The target is a putative Hsp90 co-chaperone (Tebp) from Strongyloidea, possibly a single domain of the protein.

Target sequence: MAVRQPPVTWAQRESFLYVTIEIDDVTVEDLTADSSKLHFKGTSHTEVYEATLEFFDEIVGSEMKRTPTNTRVIELNIPKKDAKWWPRLLKEKGKGFRLPSMGRLRKIGA

Starting nanobody, numbered sequentially along the chain: QVQLVESGGGLVQAGGSLRLSCVVSGSIFRNYVMGWYRQAPGKQRELVAAINDFDLTVYVDSVKGRFTISKDNAKKTVYLQMNSLKPEDTADYFCNLEYAFSPEDDVWGQGTQVTVSS

Predicted structure:
Amino acid sequence: MAVRQPPVTWAQRESFLYVTIEIDDVTVEDLTADSSKLHFKGTSHTEVYEATLEFFDEIVGSEMKRTPTNTRVIELNIPKKDAKWWPRLLKEKGKGFRLPSMGRLRKIGA
Amino acid sequence: QVQLVESGGGLVQAGGSLRLSCVVSGSIFRNYVMGWYRQAPGKQRELVAAINDFDLTVYVDSVKGRFTISKDNAKKTVYLQMNSLKPEDTADYFCNLEYAFSPEDDVWGQGTQVTVSS
């Protein structure tokens, strides 16, 4: 069974993380978070995807919310435990997924 | 054009309460964060509390248990209920609207002064 690592993009504000798991039309098997990590496992078009994101600093995983109106990709809102700007999403530099630059946000239309 | 209009500041005795309001005029889009910041003379503006469109909230440690941020979507208004006020809470309080994916669209209110006397 080939397990793929999903593309992940993110944005931040001082208080919140916005994390997108860029897998289209996914059936989610696991999407859980604790104080420092998010685990995702799912299947899209017969391909299995799995990732564990170990974040730069603490989060409030019990308050994580998935955007209910977007069925194509997984959009997550995660409160930071301590409100501050992070230099990167993950604790380890250069590990894991293709991520945009820290703090860079994508425009959304008016 | 989006504008934020704050109200509710004033002079209050220590131990007292105030409720700040921030009314948004114009359109609000998804993935927003609204917050209250404060700035005392000679200090940098600091976050006090924030709330997002999923009603998730964050507070700075110095106000936890005393301040409550909330919103009324129908009125496009964000509130800061400030209880057990201390002289250290004296500052200009500013409402902020920002979007996770559009950092250049940050909007600030004019500020409302809160003065807490002994």

All structures and outcomes here are computational predictions, not experimental measurements.

## Mutant 1: F101G + P103Y

Both substitutions lie in the binder's CDR3, where F101 rests against target A11 and Y18 and P103 only grazes target R13. With F101G + P103Y, the binder likely ranks below the starting design. It has no reliable pose, so its contacts cannot be read. Losing the aromatic ring and losing the rigid proline are both plausible costs, and this pair cannot separate them.

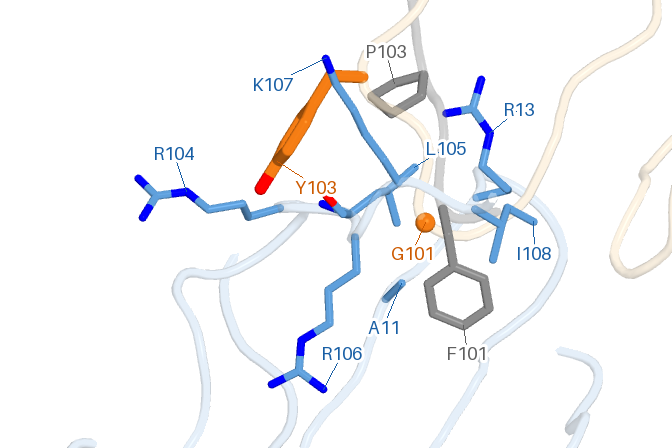
F101G + P103Y laid onto the earlier pose near target A11 and R13, with old side chains gray, new ones orange and target residues blue. In every panel, a dashed line is a polar contact in that particular model; the text follows the consensus of the predictions, so the two can differ.

## Mutant 2: A100R

A100R replaces a small CDR3 residue whose methyl group sits against target Y18. Predicted binding affinity turns out lower, and the binder no longer settles into a clear position. Arginine may be too long for a site that alanine fits, and it brings positive charge to a region that already holds target R13.

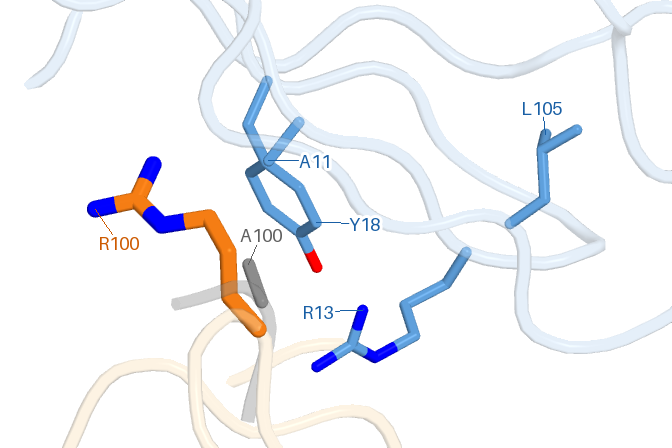
A100R with target A11, R13, Y18 and L105.

## Mutant 3: Y99W + F101Y

This mutant enlarges two CDR3 aromatics: Y99, which just brushes target R13, and F101, which meets target A11 and Y18. The computed outcome for engagement of the target is a loss, and the docking becomes uncertain. Either the bulkier tryptophan or the added hydroxyl at 101 could be responsible.

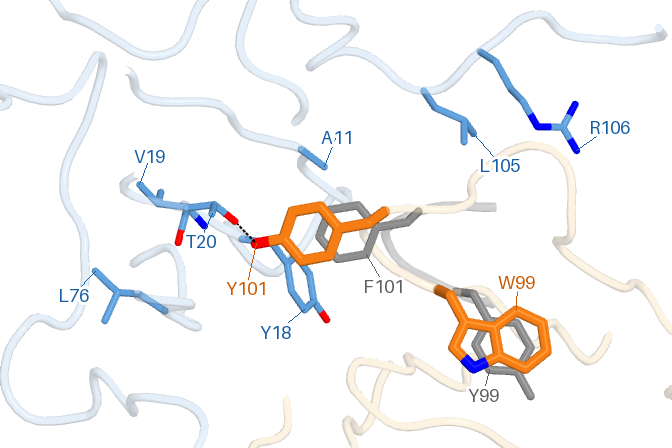
Y99W + F101Y with target residues including A11, Y18 and T20.

## Mutant 4: R30K

In CDR1, R30 forms a salt bridge with E75 on a target strand, and R30K keeps the positive charge. The mutant likely ranks below the best design so far, still the starting sequence. No dependable complex emerges. Charge alone seems insufficient: arginine reaches farther than lysine, and its flat guanidinium group can engage both oxygens of a carboxylate.

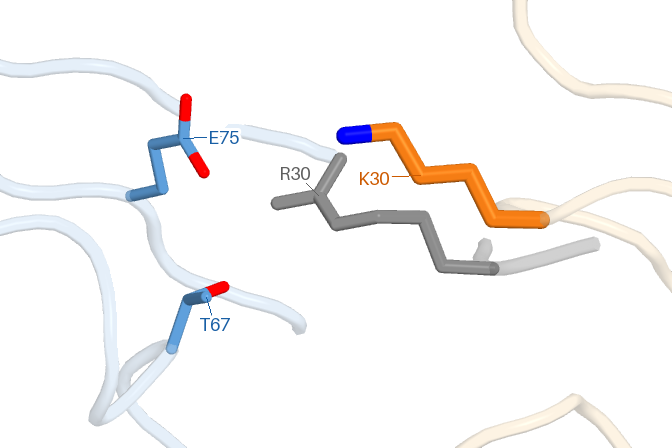
R30K with target T67 and E75.

## Mutant 5: L56I

L56I swaps a CDR2 leucine for its isomer. L56 nestles among target F16, E63, K65 and P79. Affinity is predicted to fall, and the mutant's placement is unresolved. Isoleucine is about as hydrophobic as leucine but branches next to the backbone, which suggests that shape matters at this site.

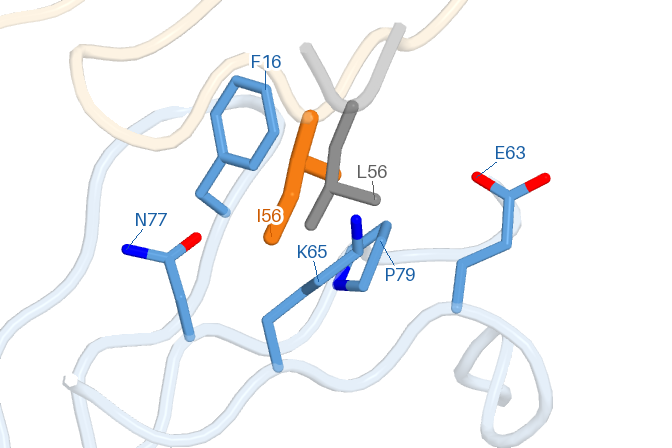
L56I with target F16, E63, K65, N77 and P79.

## Mutant 6: N52K

N52, also in CDR2, lies against target F16 and hydrogen bonds to target N77. The modelled result of N52K is poorer engagement, with no trustworthy pose. Asparagine's compact amide can both donate and accept hydrogen bonds. Lysine is longer, charged and only a donor, so it probably cannot reproduce that fit.

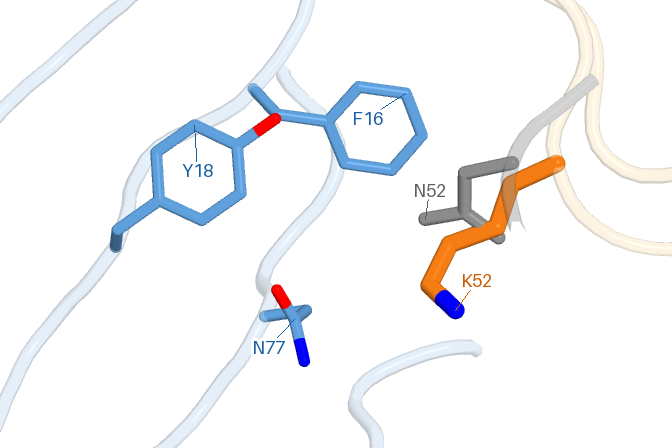
N52K with target F16, Y18 and N77.

## Mutant 7: N52Q + L56F

Both substitutions enlarge CDR2 residues that touch target F16: N52, which also bonds to target N77, and L56, which also reaches target E63, K65 and P79. With this pair, the binder is expected to rank below the best design so far. Its binding mode is unclear. Crowding around F16 is a reasonable guess, though neither substitution can be singled out.

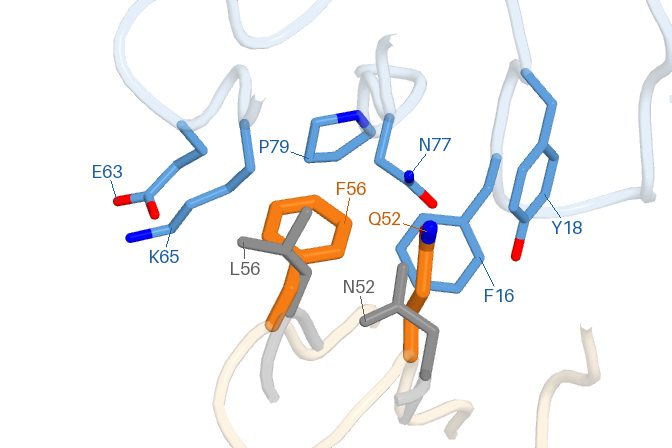
N52Q + L56F laid onto the earlier pose, with target residues including F16, N77 and P79.

## Mutant 8: A100G

A100G removes the methyl group that CDR3 places against target Y18. Computed affinity comes out lower, and the complex is poorly defined. Glycine gives up that contact and loosens the backbone. Since arginine also does worse here, the position appears to need a side chain, but a small one.

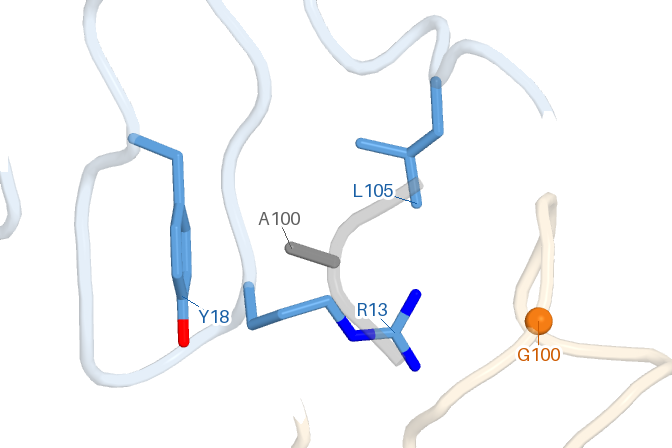
A100G laid onto the earlier pose, with target R13, Y18 and L105.

## Mutant 9: R30H

R30H puts an imidazole in place of the arginine that pairs with target E75. The predicted effect on engagement is a loss, without a credible pose to inspect. Histidine is shorter and mostly uncharged at neutral pH. Taken with R30K, this suggests that the salt bridge depends on arginine's reach and geometry as well as its charge.

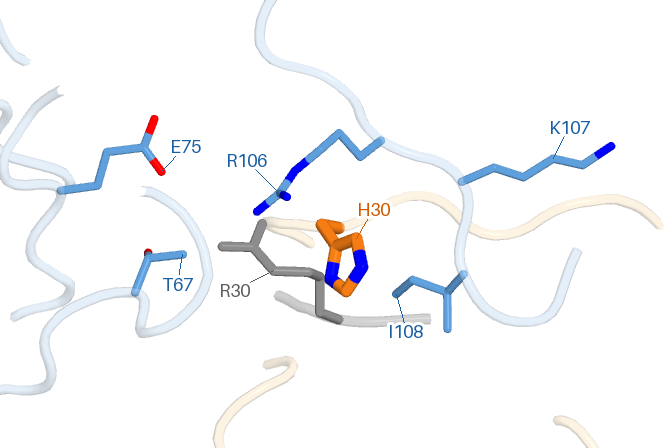
R30H with target residues including T67 and E75.

## Mutant 10: F29L + S102R

F29 in CDR1 makes no steady contact with the target, and S102 in CDR3 only skims target K107. With F29L + S102R, the binder likely ranks above the starting sequence, and it becomes the best design so far.

L29 still makes no steady contact, while R102 lightly touches target R13. Elsewhere, binder Y99 gains a backbone hydrogen bond to R13. The new side chains do too little at the interface to explain the gain directly. A small shift in the loops may be responsible, but neither substitution can be credited alone.

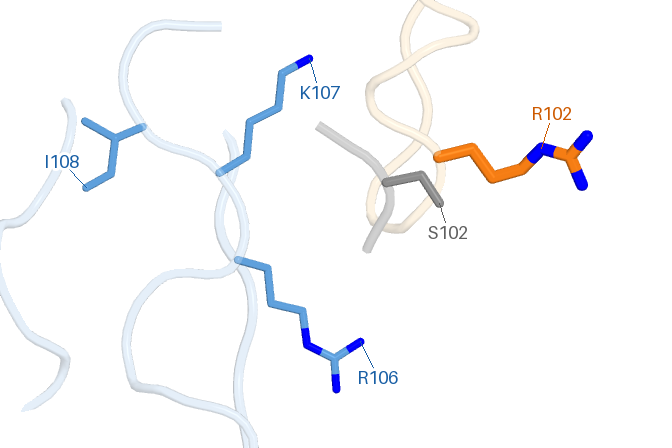
S102R with target R106, K107 and I108.

## Mutant 11: L56I

L56I returns, now on the design carrying F29L + S102R, where L56 still sits among target F16, E63, K65 and P79. Modelled affinity is lower than for the best design so far, and the pose is again uncertain. The same result on two backgrounds supports a local preference for leucine's shape.

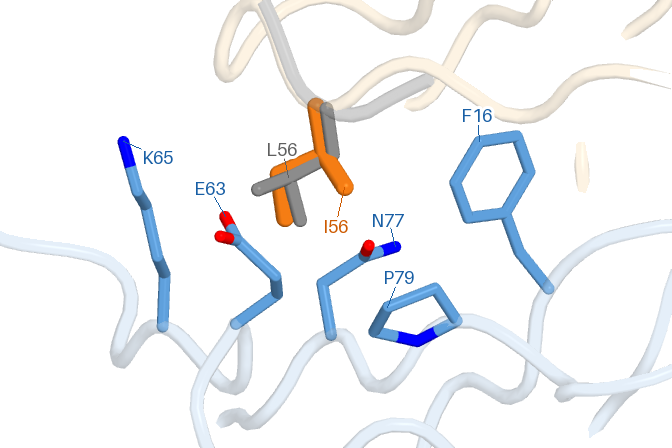
L56I with surrounding target residues F16, E63, K65, N77 and P79.

## Mutant 12: P103G

P103G makes a constrained CDR3 position flexible. The proline has only a glancing contact with target R13. The predicted outcome is a large loss of engagement, and no stable placement is found. So slight a contact hardly accounts for this. Proline more likely holds the loop in shape, which would also fit the loss in the mutant containing P103Y.

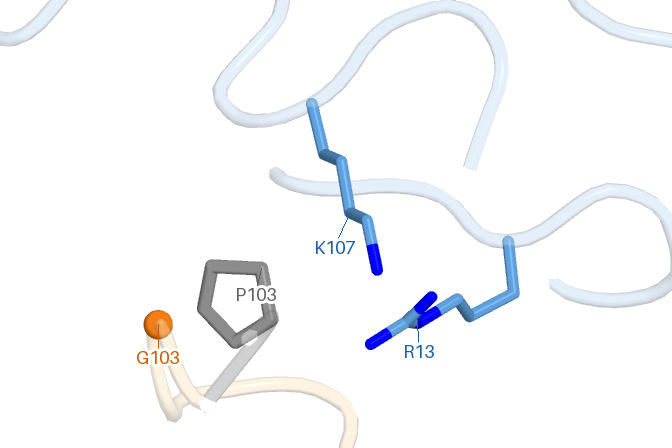
P103G laid onto the earlier pose, with target R13 and K107.

## Mutant 13: T57V

T57 in CDR2 makes marginal contact with target F16, and T57V exchanges its hydroxyl for a methyl group. The mutant likely ranks far below the best design so far, and its position on the target is unreliable. The contacts do not explain this. The hydroxyl may help organize the binder between L56 and V58, both of which lean on F16.

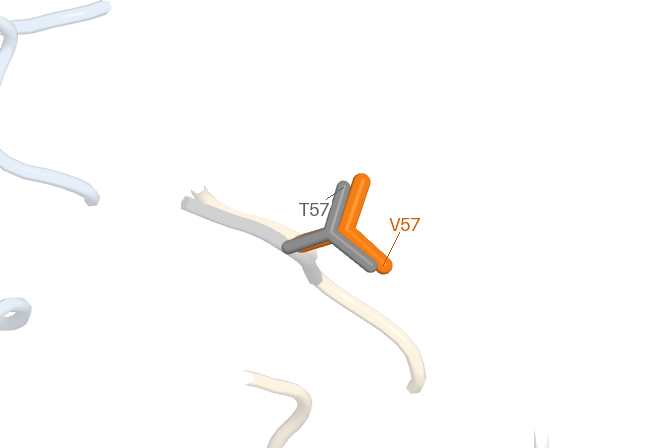
T57V, with no target residue close enough to be drawn.

## Mutant 14: L56D

L56D introduces a negative charge where leucine meets target F16, E63, K65 and P79. Predicted affinity drops sharply, and no convincing complex forms. Aspartate could in principle pair with K65, but it would also lie near E63 and give up nonpolar contact with F16 and P79. Those costs appear to dominate.

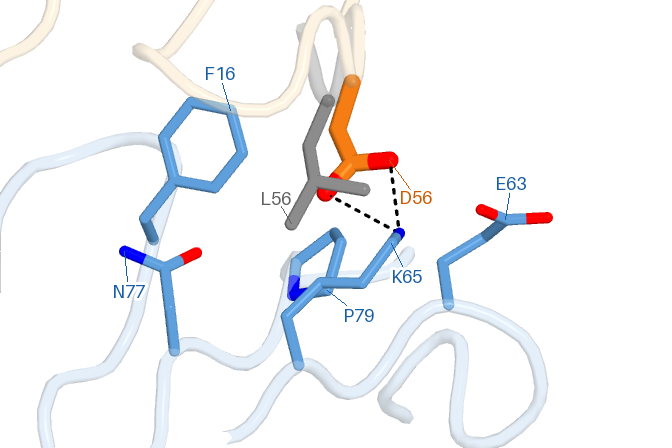
L56D with target F16, E63, K65, N77 and P79.

## Mutant 15: F54L

The ring of F54 in CDR2 spreads across target K65, T67, P68 and N77. The computed outcome of F54L for engagement is an improvement, and it joins F29L + S102R in the best design so far.

L54 stays against K65 and N77, leaves T67 and P68, and gains a backbone hydrogen bond to K65. In the binder's framework, Y37 gains a hydrogen bond to target E14, while the bond from binder Y99 to target R13 disappears. The smaller side chain may let the binder seat itself a little differently, so touching more residues need not mean a better fit.

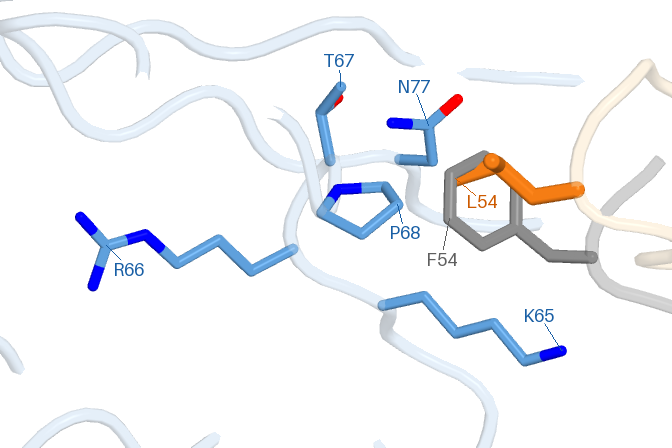
F54L with target K65, R66, T67, P68 and N77.

## Mutant 16: N52Y + F101M

This pair alters both CDR2 and CDR3: N52 touches target F16 and bonds to N77, and F101 lies against target A11 and Y18. With N52Y + F101M, the binder is expected to rank far below the best design so far. The docking is ambiguous. Tyrosine may be too large for the amide's place, and methionine lacks a flat ring to set against Y18, but their effects cannot be separated.

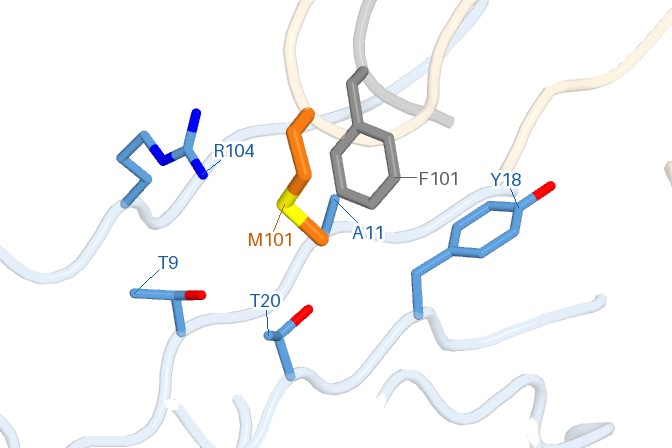
F101M with target residues including A11, Y18 and T20.

## Mutant 17: N52G + V58I

N52G removes the amide that touches target F16 and bonds to N77. V58I enlarges a CDR2 residue in contact with target S15, F16 and P79. Computed affinity turns out much lower, with no well-defined pose. Isoleucine may crowd its site, though the missing hydrogen bond would fit the losses seen whenever N52 is replaced.

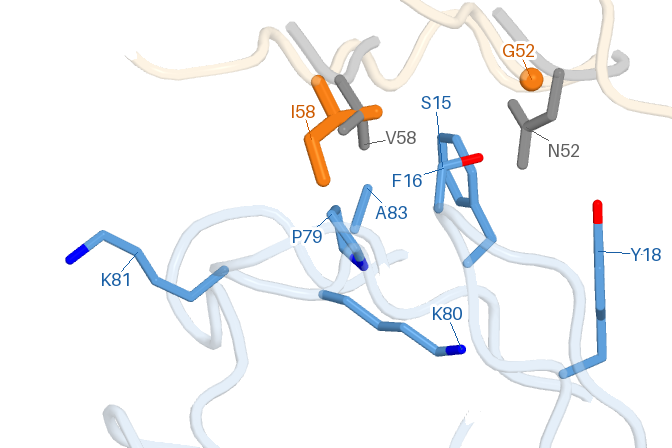
N52G + V58I with target residues including S15, F16 and P79.

## Mutant 18: L56K

L56K places a positive charge at a leucine that now contacts target N77 as well as F16, E63, K65 and P79. The modelled outcome is a severe loss of engagement, and the binder's orientation is left in doubt. Lysine might pair with E63, but it would also approach K65. With either charge faring badly, and isoleucine worse than leucine, the site seems to need a nonpolar side chain of a particular shape.

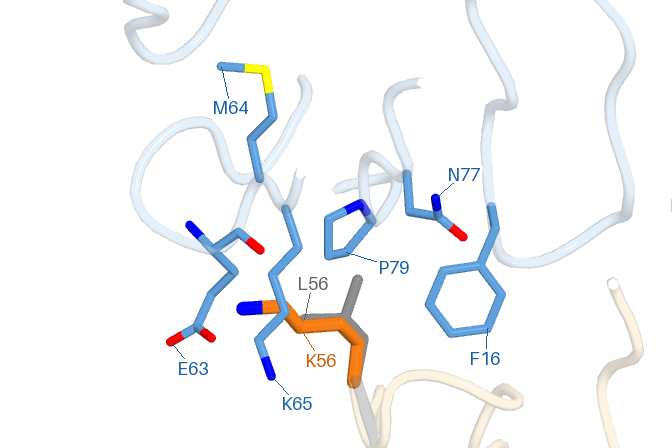
L56K laid onto the earlier pose, with target residues including F16, E63, K65 and P79.

## Mutant 19: D106Q

In CDR3, D106 forms a salt bridge with target R13, and D106Q removes its charge. The mutant likely ranks above the best design so far, and the substitution is kept.

Q106 makes only faint contact with R13, so the contacts do not explain the gain. Binder E98 still forms its own salt bridge with R13. A second acid may therefore be unnecessary, and removing it could ease repulsion within an acidic loop.

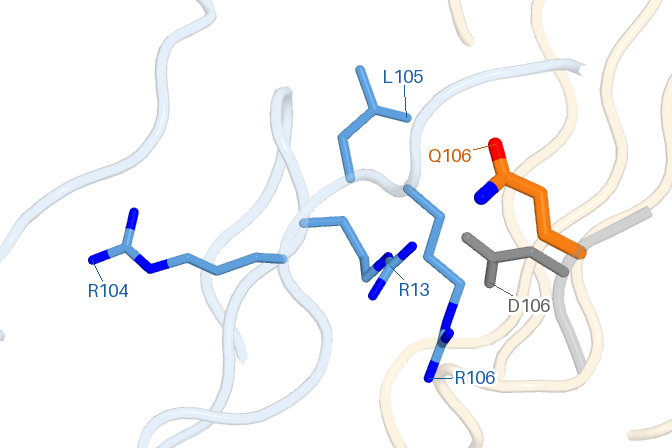
D106Q with target R13, R104, L105 and R106.

## The resulting design

The best design overall carries F29L + F54L + S102R + D106Q. It is predicted to bind far better than the starting nanobody, and its modelled interface is confident.

Final sequence: QVQLVESGGGLVQAGGSLRLSCVVSGSILRNYVMGWYRQAPGKQRELVAAINDLDLTVYVDSVKGRFTISKDNAKKTVYLQMNSLKPEDTADYFCNLEYAFRPEDQVWGQGTQVTVSS

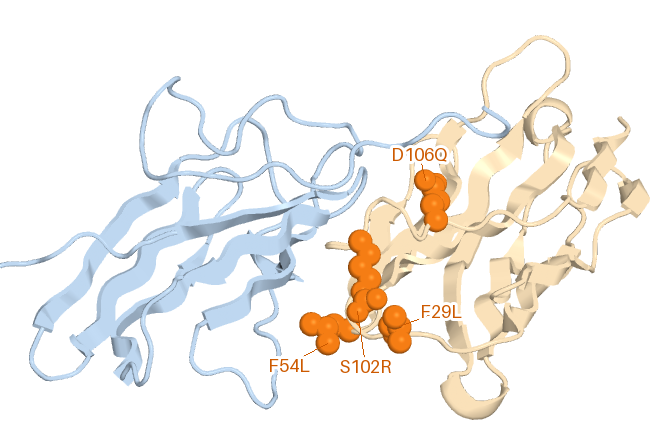
The final complex, with the target pale blue, the binder pale orange and side chains that differ from the start as orange spheres.

## What this target wants

The predictions favor a close fit around target F16, made by binder V33, N52, L56 and V58. Position 56 does best with leucine, and poorly with isoleucine or either charge. Position 52 favors asparagine, which hydrogen bonds to target N77. At 54, leucine is preferred to phenylalanine and comes with a backbone hydrogen bond to target K65.

At target Y18, the predictions favor a small alanine at binder position 100. F101 beside it also looks worth keeping, although it is only ever changed alongside another residue.

The favored polar contacts are binder R30 with target E75, binder E98 with target R13, and binder Y37 with target E14. Of these only R30 is varied, and neither lysine nor histidine matches it. Binder position 106 does better with neutral glutamine than with aspartate. In the final model, binder E104 also rests against target R106, and binder D61 lies near the like-charged target D82, an untested liability.

The predictions argue against adding bulk or charge at the close-fitting positions 52, 56 and 100. They also argue against treating a light contact as a free position: T57 and P103 hardly meet the target, yet T57V and P103G each bring a large predicted loss.